The target, a bacterial plasmid stabilization protein: MTYQLQFTDIALANLKKYPVKDQSLILGKTEQLADQPLQKSNVKRLVDFDVSYRLRAGNYRIFFERDDTLKIIDIIDILPRDRAYQRNR

The starting binder, a nanobody of 120 residues: QVQLQESGGGLVQAGGSLRLSCAASGSTSNIKMMGWYRQAPGKQRELLASIFSLNIILYADSVKDRFTISRDNAKNTVYLQINSLKPEDTAVYYCNSVTIDDDDEIYDYWGQGTQVTVSS

A model of the two together, with the target as the first chain:
């Protein structure tokens, strides 16, 4: 089951700042997620946070929403793990 | 194992266009992403464009209005159309593919590169 990926402008702007190898890993993991949208590996449901899910990709955290009716994965933000839970800055 | 072969490079005048091709062979069903990079002398290799198996496309800001990536799945071939060429686009252009295994190991494969030279 394959969902459609989309990225916010903030997520893309942050992604473009990261090293090319990290961009490749991050983008590969988001494609993997879209191909297996209900995977539990590297995915955590967040509680009391402004985004529902986090996908781990190496030293990065990918914050996303999932719409199971429209079959969409919406990539909200992409941050290094040491800044990930301060994303409103 | 994936093998990549670029073609389509050459000498072109400023303002011109080229279409680069990258044909993939070998274990192509495992490819998650293909991308185009370039490297000018004395500079780091930079990612220009990538296309994922789900047709998500990412462009570097420096080229997004002039370059277009596309894919022909029947031929296992990815293209880079490069328009409005400038002397600063002179570089070796490389095709890349990425696989990721179940242990999160990244395997990437590179072509030999194709030279693009833009004369003023």
């Amino acid at each position: 089951m394959t969902y459609q990926l989309q990225f916010t402008d903030i997520a893309l702007a942050n992604l473009k700042k990261y090293p090319v190898k990290d961009q490749s890993l991050i983008l590969g993991k988001t494609e993997q997620l879209a191909d297996q949208p209900l995977q539990k590996s590297n995915v955590k449901r967040l509680v009391d946070f402004d985004v529902s899910y986090r996908l781990r990709a190496g030293n990065y955290r990918i914050f996303f929403e999932r719409d199971d009716t429209l079959k969409i994965i919406d990539i909200i933000d992409i941050l290094p793990r040491d800044r990930a839970y301060q994303r409103n800055r | 194992q994936v093998q990549l072969q670029e073609s389509g490079g050459g000498l072109v005048q400023a303002g011109g266009s080229l279409r680069l091709s990258c044909a993939a062979s070998g274990s192509t069903s495992n490819i998650k992403m293909m991308g185009w990079y370039r490297q000018a002398p004395g500079k780091q290799r930079e990612l220009l464009a990538s296309i994922f198996s789900l047709n998500i496309i990412l462009y570097a800001d420096s080229v997004k209005d002039r370059f277009t990536i596309s894919r022909d799945n029947a031929k296992n071939t990815v293209y880079l159309q490069i328009n409005s060429l400038k002397p600063e686009d002179t570089a070796v252009y490389y095709c890349n593919s990425v696989t990721i295994d179940d242990d999160d190991e990244i395997y990437d494969y590179w072509g030999q590169g194709t030279q693009v030279t833009v004369s003023s």

The site was a mostly helical stretch of the target from Leu12 to Gln32, together with the strand residues Leu5 and Phe7. Residues are numbered sequentially along each chain, without an antibody numbering scheme. All structures and outcomes here are computed predictions, and none has been checked by experiment.

At the start, the binder's CDR2 loop laid Phe52, Leu54 and Ile56 against the target's Leu27, Glu31 and Phe7, respectively, while its Ser53 hydrogen-bonded to that same glutamate. In CDR3, Val98, Ile100 and Ile106 met the target's Ser24, Leu25 and Lys21, and Asp104 formed a salt bridge with the target's Lys29. From the framework, Leu47 touched the target's Val20, and Asp61 paired with the target's Lys16. Each step edited the incumbent, the best design up to that point.

## Step 1: Asp104→Ser

Replacing Asp104 with serine reduced predicted binding. The aspartate had paired its negative charge with the target's Lys29, which a short, neutral serine cannot do. The variant had no reliable pose, so the lost salt bridge is a plausible but unconfirmed explanation.

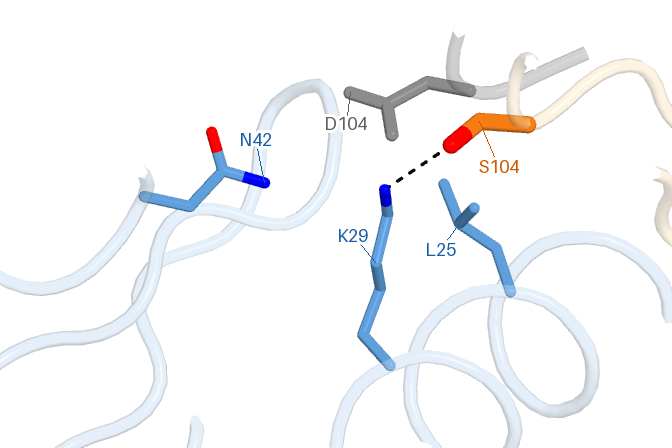
Asp104→Ser near the target's Leu25 and Lys29, with the old side chain gray, the new one orange and target residues blue. The close-ups each come from a single predicted structure, whose polar contacts are dashed; only those that persist from model to model count as bonds in the text.

## Step 2: Phe52→Tyr + Ser53→Leu + Ile56→Leu

This trio of CDR2 edits scored below the incumbent. It added a hydroxyl to the ring lying on the target's Leu27, removed the hydroxyl bonded to the target's Glu31, and reshaped the side chain on the target's Phe7. No dependable pose emerged, and the edits' effects could not be separated.

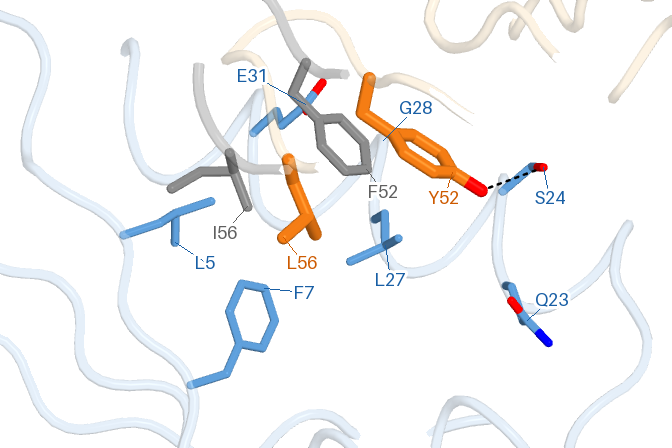
Phe52→Tyr and Ile56→Leu, with the target's Phe7, Gln23, Leu27 and Glu31.

## Step 3: Ser53→Gln + Ile56→Leu

With Ser53→Gln and Ile56→Leu together, predicted binding was reduced and the pose was again uncertain. Glutamine can donate a hydrogen bond, but may be too long to take over serine's link to the target's Glu31. The leucine, facing the target's Phe7, could equally have been responsible.

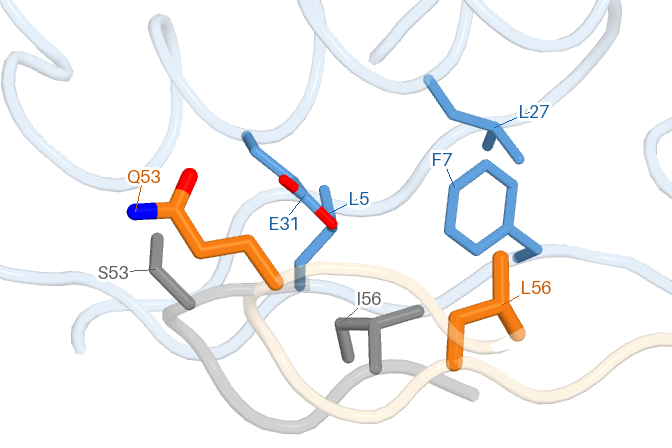
Ser53→Gln and Ile56→Leu beside the target's Leu5, Phe7, Leu27 and Glu31.

## Step 4: Ile106→Thr + Asp108→Glu

These paired CDR3 edits improved predicted binding, and both were carried forward. Thr106 kept the isoleucine's contact with the target's Lys21. Asp108 had only grazed that lysine, whereas the longer Glu108 rested against it, and the binder's Val98 joined in. A more polar, better-fitting surround for the lysine may explain the gain, though neither edit was tried alone.

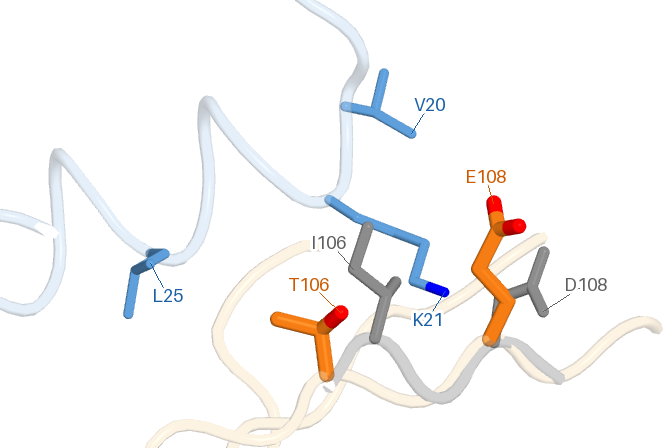
Ile106→Thr and Asp108→Glu near the target's Val20, Lys21 and Leu25, with the old binder laid onto the new pose.

## Step 5: Thr106→Trp

Tryptophan at position 106 scored far below the incumbent. Threonine, like isoleucine before it, had fitted against the target's Lys21. The much larger indole probably lacked room, although there was no trustworthy pose in which to see a clash.

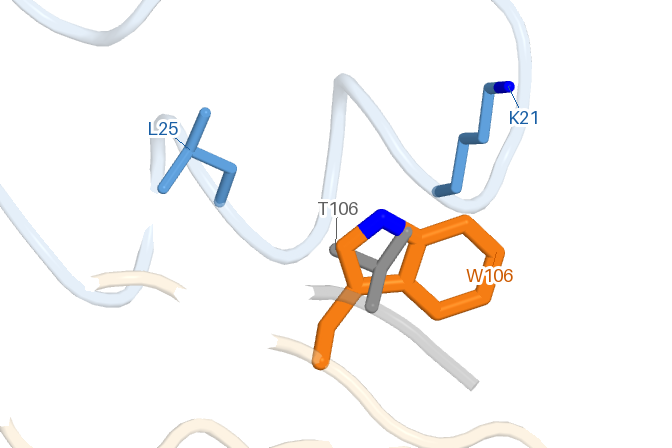
Thr106→Trp next to the target's Lys21 and Leu25.

## Step 6: Leu58→Gly

Predicted binding was essentially unchanged by Leu58→Gly, and the incumbent stayed. The leucine's contact with the target's Lys16 vanished, as did that lysine's bonds to the binder's Tyr59 backbone and Asp61. The binder's Val98 also left the target's Lys21. Meanwhile, Lys32 in CDR1 gained a salt bridge to the target's Glu31. Either this offset the losses, or the leucine had contributed little.

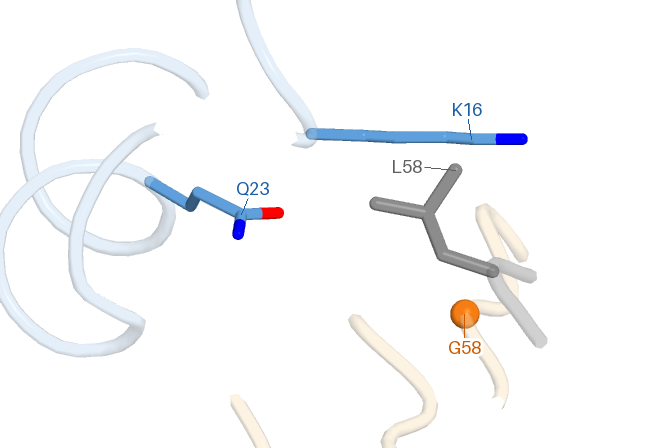
Leu58→Gly with the target's Lys16 and Gln23.

## Step 7: Leu58→Phe

Phenylalanine at the same position greatly improved predicted binding, giving a new incumbent. Where leucine had reached only the target's Lys16, the ring also lay against the target's Leu15 and Gln23. Its broad, flat face probably covered nonpolar surface that leucine left open. The salt bridge from the binder's Lys32 to the target's Glu31 appeared here too, but it had come with glycine for no net gain, which points to the ring itself.

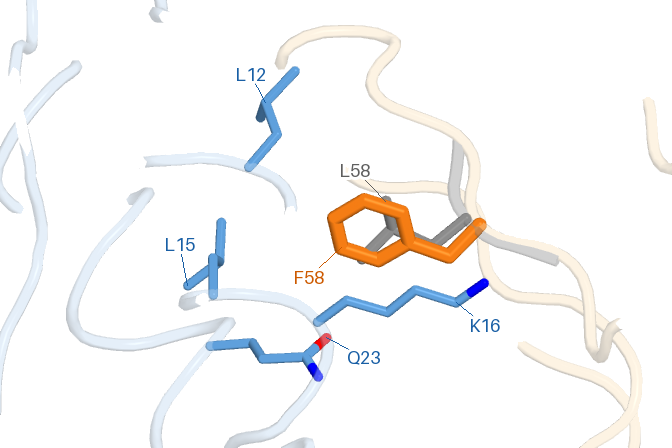
Leu58→Phe among the target's Leu12, Leu15, Lys16 and Gln23.

## Step 8: Leu54→Phe

The Leu54→Phe variant scored below the incumbent. Leucine had nestled among the target's Leu5, Phe7, Leu27 and Glu31, while the ring retained only Leu5 and Glu31. Elsewhere, the binder's Ile56 gained the target's Leu12, and its Val98 lost the target's Lys21. The larger residue touched less, suggesting that a rigid ring fits this spot poorly.

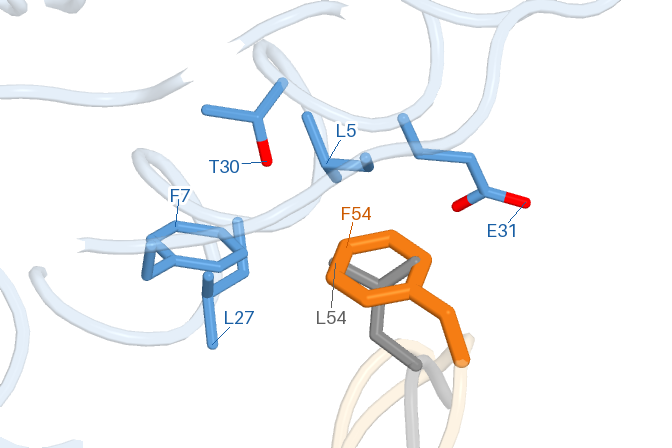
Leu54→Phe facing the target's Leu5, Phe7, Leu27 and Glu31.

## Step 9: Ile100→Leu

Swapping Ile100 for its isomer leucine improved predicted binding, and the edit was kept. The side chain stayed on the target's Leu25 but traded Ser24 for Gly28, a helical turn further along. Glycine leaves the helix surface exposed, and leucine, which branches further from the backbone, may cover it better. The binder's Lys32, Ile56 and Asp104 also gained packing against the target's Gly28, Leu12 and Lys29, respectively.

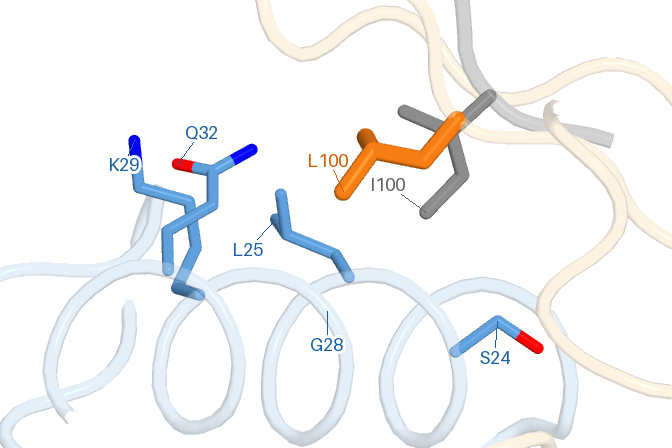
Ile100→Leu along the target's Ser24, Leu25, Gly28 and Lys29.

## Step 10: Ser53→Leu + Phe58→Leu

Combining Ser53→Leu with Phe58→Leu sharply reduced predicted binding. Leu53 touched the target's Glu31 but could not hydrogen-bond to it. Leu58 lost the target's Leu15 and only brushed Lys16 and Gln23. The binder's Leu54, Ile56 and Thr106 also shed contacts. Undoing step 7 probably cost a good deal, though the serine's share is unknown.

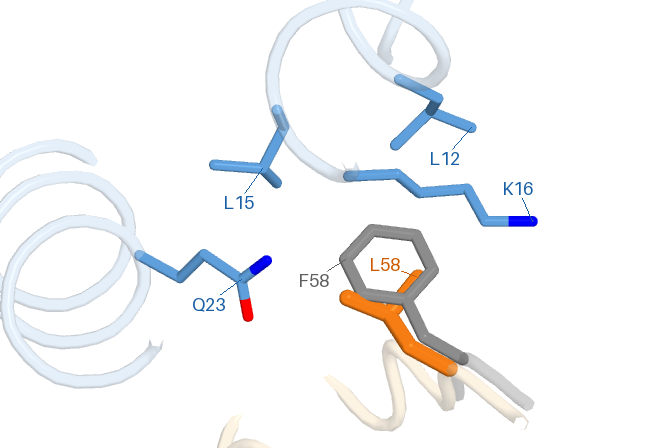
Phe58→Leu beside the target's Leu12, Leu15, Lys16 and Gln23.

## Step 11: Phe52→Gly

With glycine in place of Phe52, the design scored far below the incumbent. The ring had spanned the target's Gln23, Ser24 and Leu27, whereas glycine scarcely reached Leu27. The binder's Lys32 and Met33 picked up the target's Ser24, but its Ile56, Phe58 and Tyr59 each lost a contact. The ring seems to support its neighbors as well as covering the helix.

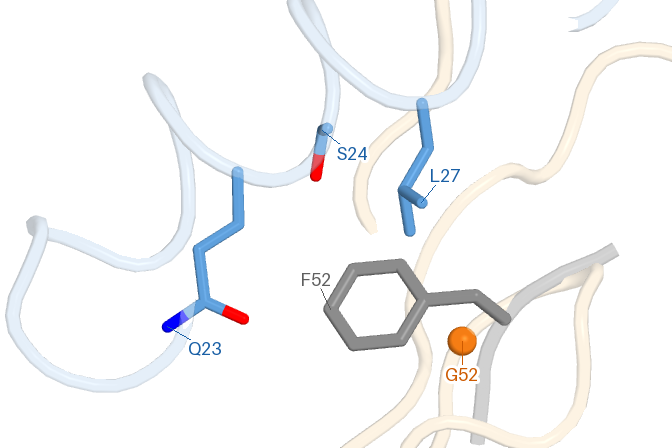
Phe52→Gly opposite the target's Gln23, Ser24 and Leu27.

## Step 12: Phe52→Tyr + Phe58→Tyr + Asp104→Met

Predicted binding was heavily reduced by these three edits, and no credible pose remained. Both rings had been packed against the target's helical surface, where an added hydroxyl needs space and a partner. Methionine, meanwhile, removed the charge that paired with the target's Lys29. The blame could not be assigned to any one edit.

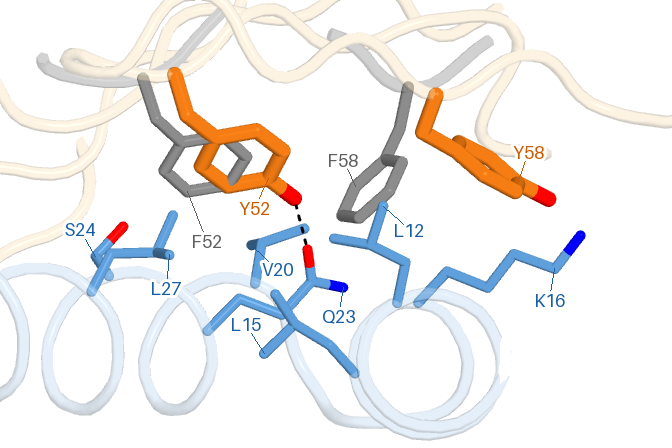
Phe52→Tyr and Phe58→Tyr, with the target's Leu15, Lys16, Gln23, Ser24 and Leu27.

## Step 13: Asn30→Gly + Leu54→Val + Asn55→Gly

This combination scored above the incumbent and replaced it. Val54 kept the target's Leu5, Leu27 and Glu31 but gave up Phe7, and the binder's Val98 lost the target's Lys21. Binder positions 30 and 55 had no lasting hold on the target before or after. The contacts do not explain the gain, although the glycines may have eased the loops into a better shape.

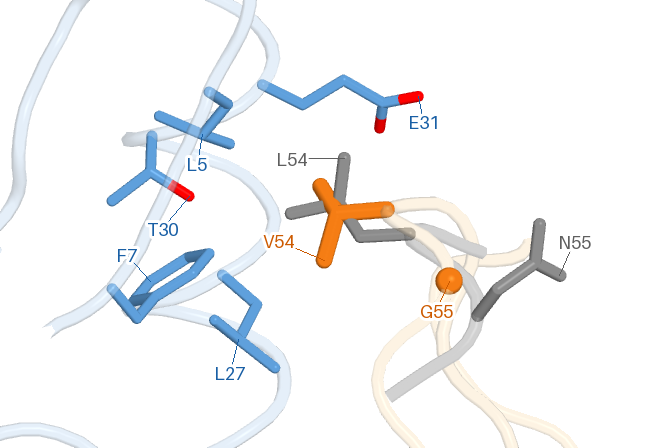
Leu54→Val and Asn55→Gly near the target's Leu5, Phe7, Leu27 and Glu31.

## Step 14: Phe52→Met

Methionine at position 52 greatly reduced predicted binding. It held the target's Leu27 and reached Leu15, but left Gln23 and Ser24, where the binder's Met33 made new contacts. The binder's Val54, Ile56 and Phe58 lost the target's Leu5, Leu27 and Leu15, respectively. Hydrophobicity alone was apparently not enough, perhaps because a flexible chain cannot reproduce a flat ring.

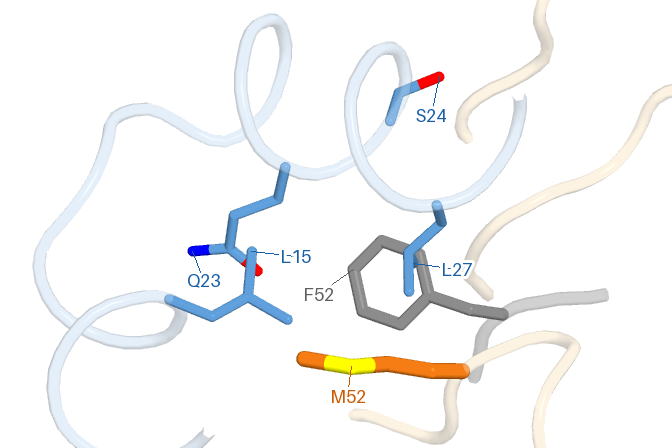
Phe52→Met with the target's Leu15, Gln23, Ser24 and Leu27.

## Step 15: Phe52→Ser

The Phe52→Ser design also scored far below the incumbent. Small and polar, serine made only glancing contact with the target's Leu27, and the binder's Val54 and Ile56 both came away from that leucine. As with glycine, the binder's Lys32 and Met33 met the target's Ser24, evidently without making up for the ring.

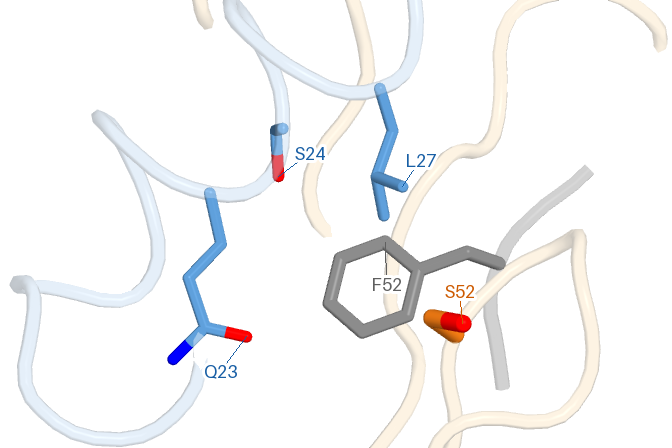
Phe52→Ser across from the target's Gln23, Ser24 and Leu27.

## Step 16: Val54→Leu + Leu100→Asn + Glu108→Gln

Together, these edits left predicted binding much reduced. Leu54 regained the target's Phe7. Asn100 hydrogen-bonded to the target's Ser24 but abandoned Leu25 and Gly28, and the neutral Gln108 let go of the target's Lys21. The binder's Asp61 formed a salt bridge to the target's Lys16, while its Lys32, Phe52 and Asp104 lost packing. The new polar bonds apparently did not cover the losses, though no edit was isolated.

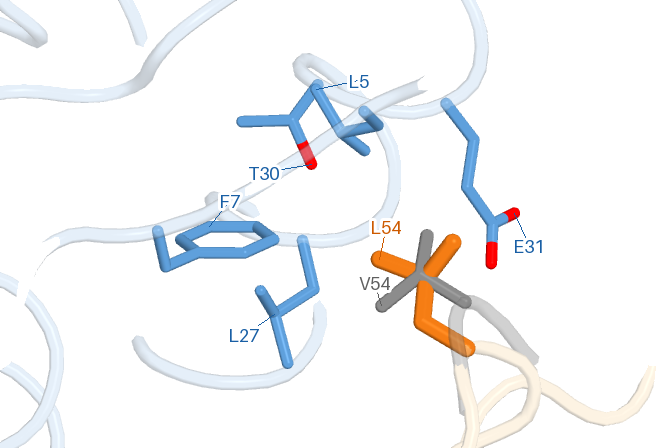
Val54→Leu among the target's Leu5, Phe7, Leu27 and Glu31.

## Step 17: Phe52→Tyr

On its own, Phe52→Tyr left predicted binding about the same, and phenylalanine was retained. Tyrosine preserved the ring's contacts with the target's Gln23, Ser24 and Leu27, and added a hydrogen bond to Gln23. That bond may merely have repaid the cost of taking the hydroxyl out of water. This tolerance suggests that the accompanying edits drove the losses in steps 2 and 12, although those had different backgrounds.

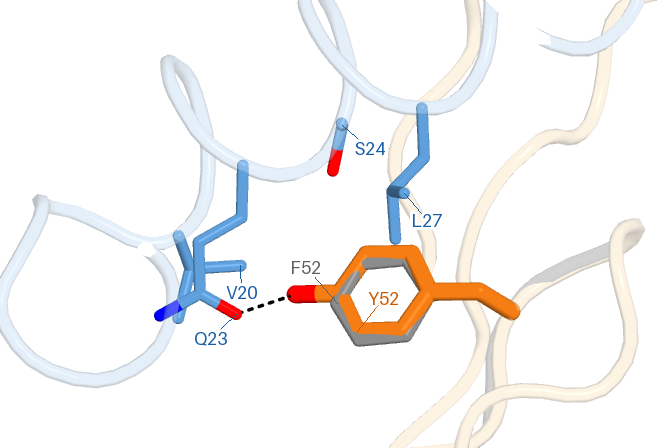
Phe52→Tyr against the target's Val20, Gln23, Ser24 and Leu27.

## Step 18: Ile56→Leu + Tyr59→Phe + Asp104→Ile

The design carrying these edits scored below the incumbent. Leu56 matched isoleucine's contacts with the target's Phe7, Leu12 and Leu27. Phe59 no longer made the backbone hydrogen bond to the target's Lys16, and Ile104 lost both the target's Leu25 and the salt bridge to Lys29. The backbone of the binder's Asp103 bonded to that lysine instead. The contacts implicate positions 59 and 104 more than 56, without settling the matter.

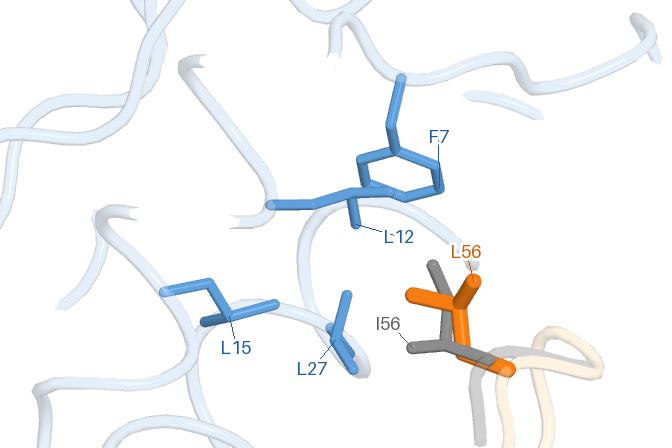
Ile56→Leu beside the target's Phe7, Leu12, Leu15 and Leu27.

## What the target favors

The best design came from step 13. It carried Asn30→Gly + Leu54→Val + Asn55→Gly + Leu58→Phe + Ile100→Leu + Ile106→Thr + Asp108→Glu, scored far above the starting nanobody, and had a confidently predicted interface.

Its sequence: QVQLQESGGGLVQAGGSLRLSCAASGSTSGIKMMGWYRQAPGKQRELLASIFSVGIIFYADSVKDRFTISRDNAKNTVYLQINSLKPEDTAVYYCNSVTLDDDDETYEYWGQGTQVTVSS

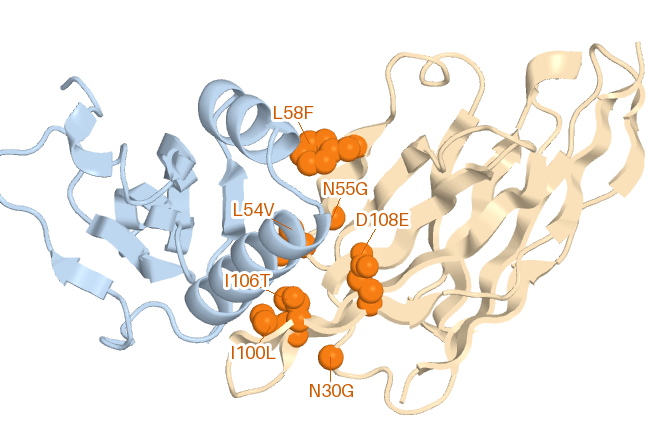
The whole final complex, with the target pale blue, the binder pale orange and side chains that differ from the start as orange spheres.

Above all, the predictions favor two aromatic rings in the binder's CDR2. Position 52 covers the target's Gln23, Ser24 and Leu27, where phenylalanine or tyrosine served and glycine, serine and methionine fell far short. Phenylalanine at 58 covers the target's Leu15, Lys16 and Gln23. Around these rings, modest aliphatic side chains suit the target's nonpolar surface: valine or leucine at 54, isoleucine at 56, and leucine at 100 over the target's Leu25 and Gly28.

The target's charged residues appear to want polar partners. The best design offered Ser53 and Lys32 to the target's Glu31, Asp104 to its Lys29, Thr106 and Glu108 to its Lys21, and the Tyr59 backbone to its Lys16. Every variant that replaced Ser53 or Asp104 scored lower, though only Asp104 was edited alone. The predictions argue against bulky rings at binder positions 54 and 106, and against giving up close nonpolar packing for an extra hydrogen bond.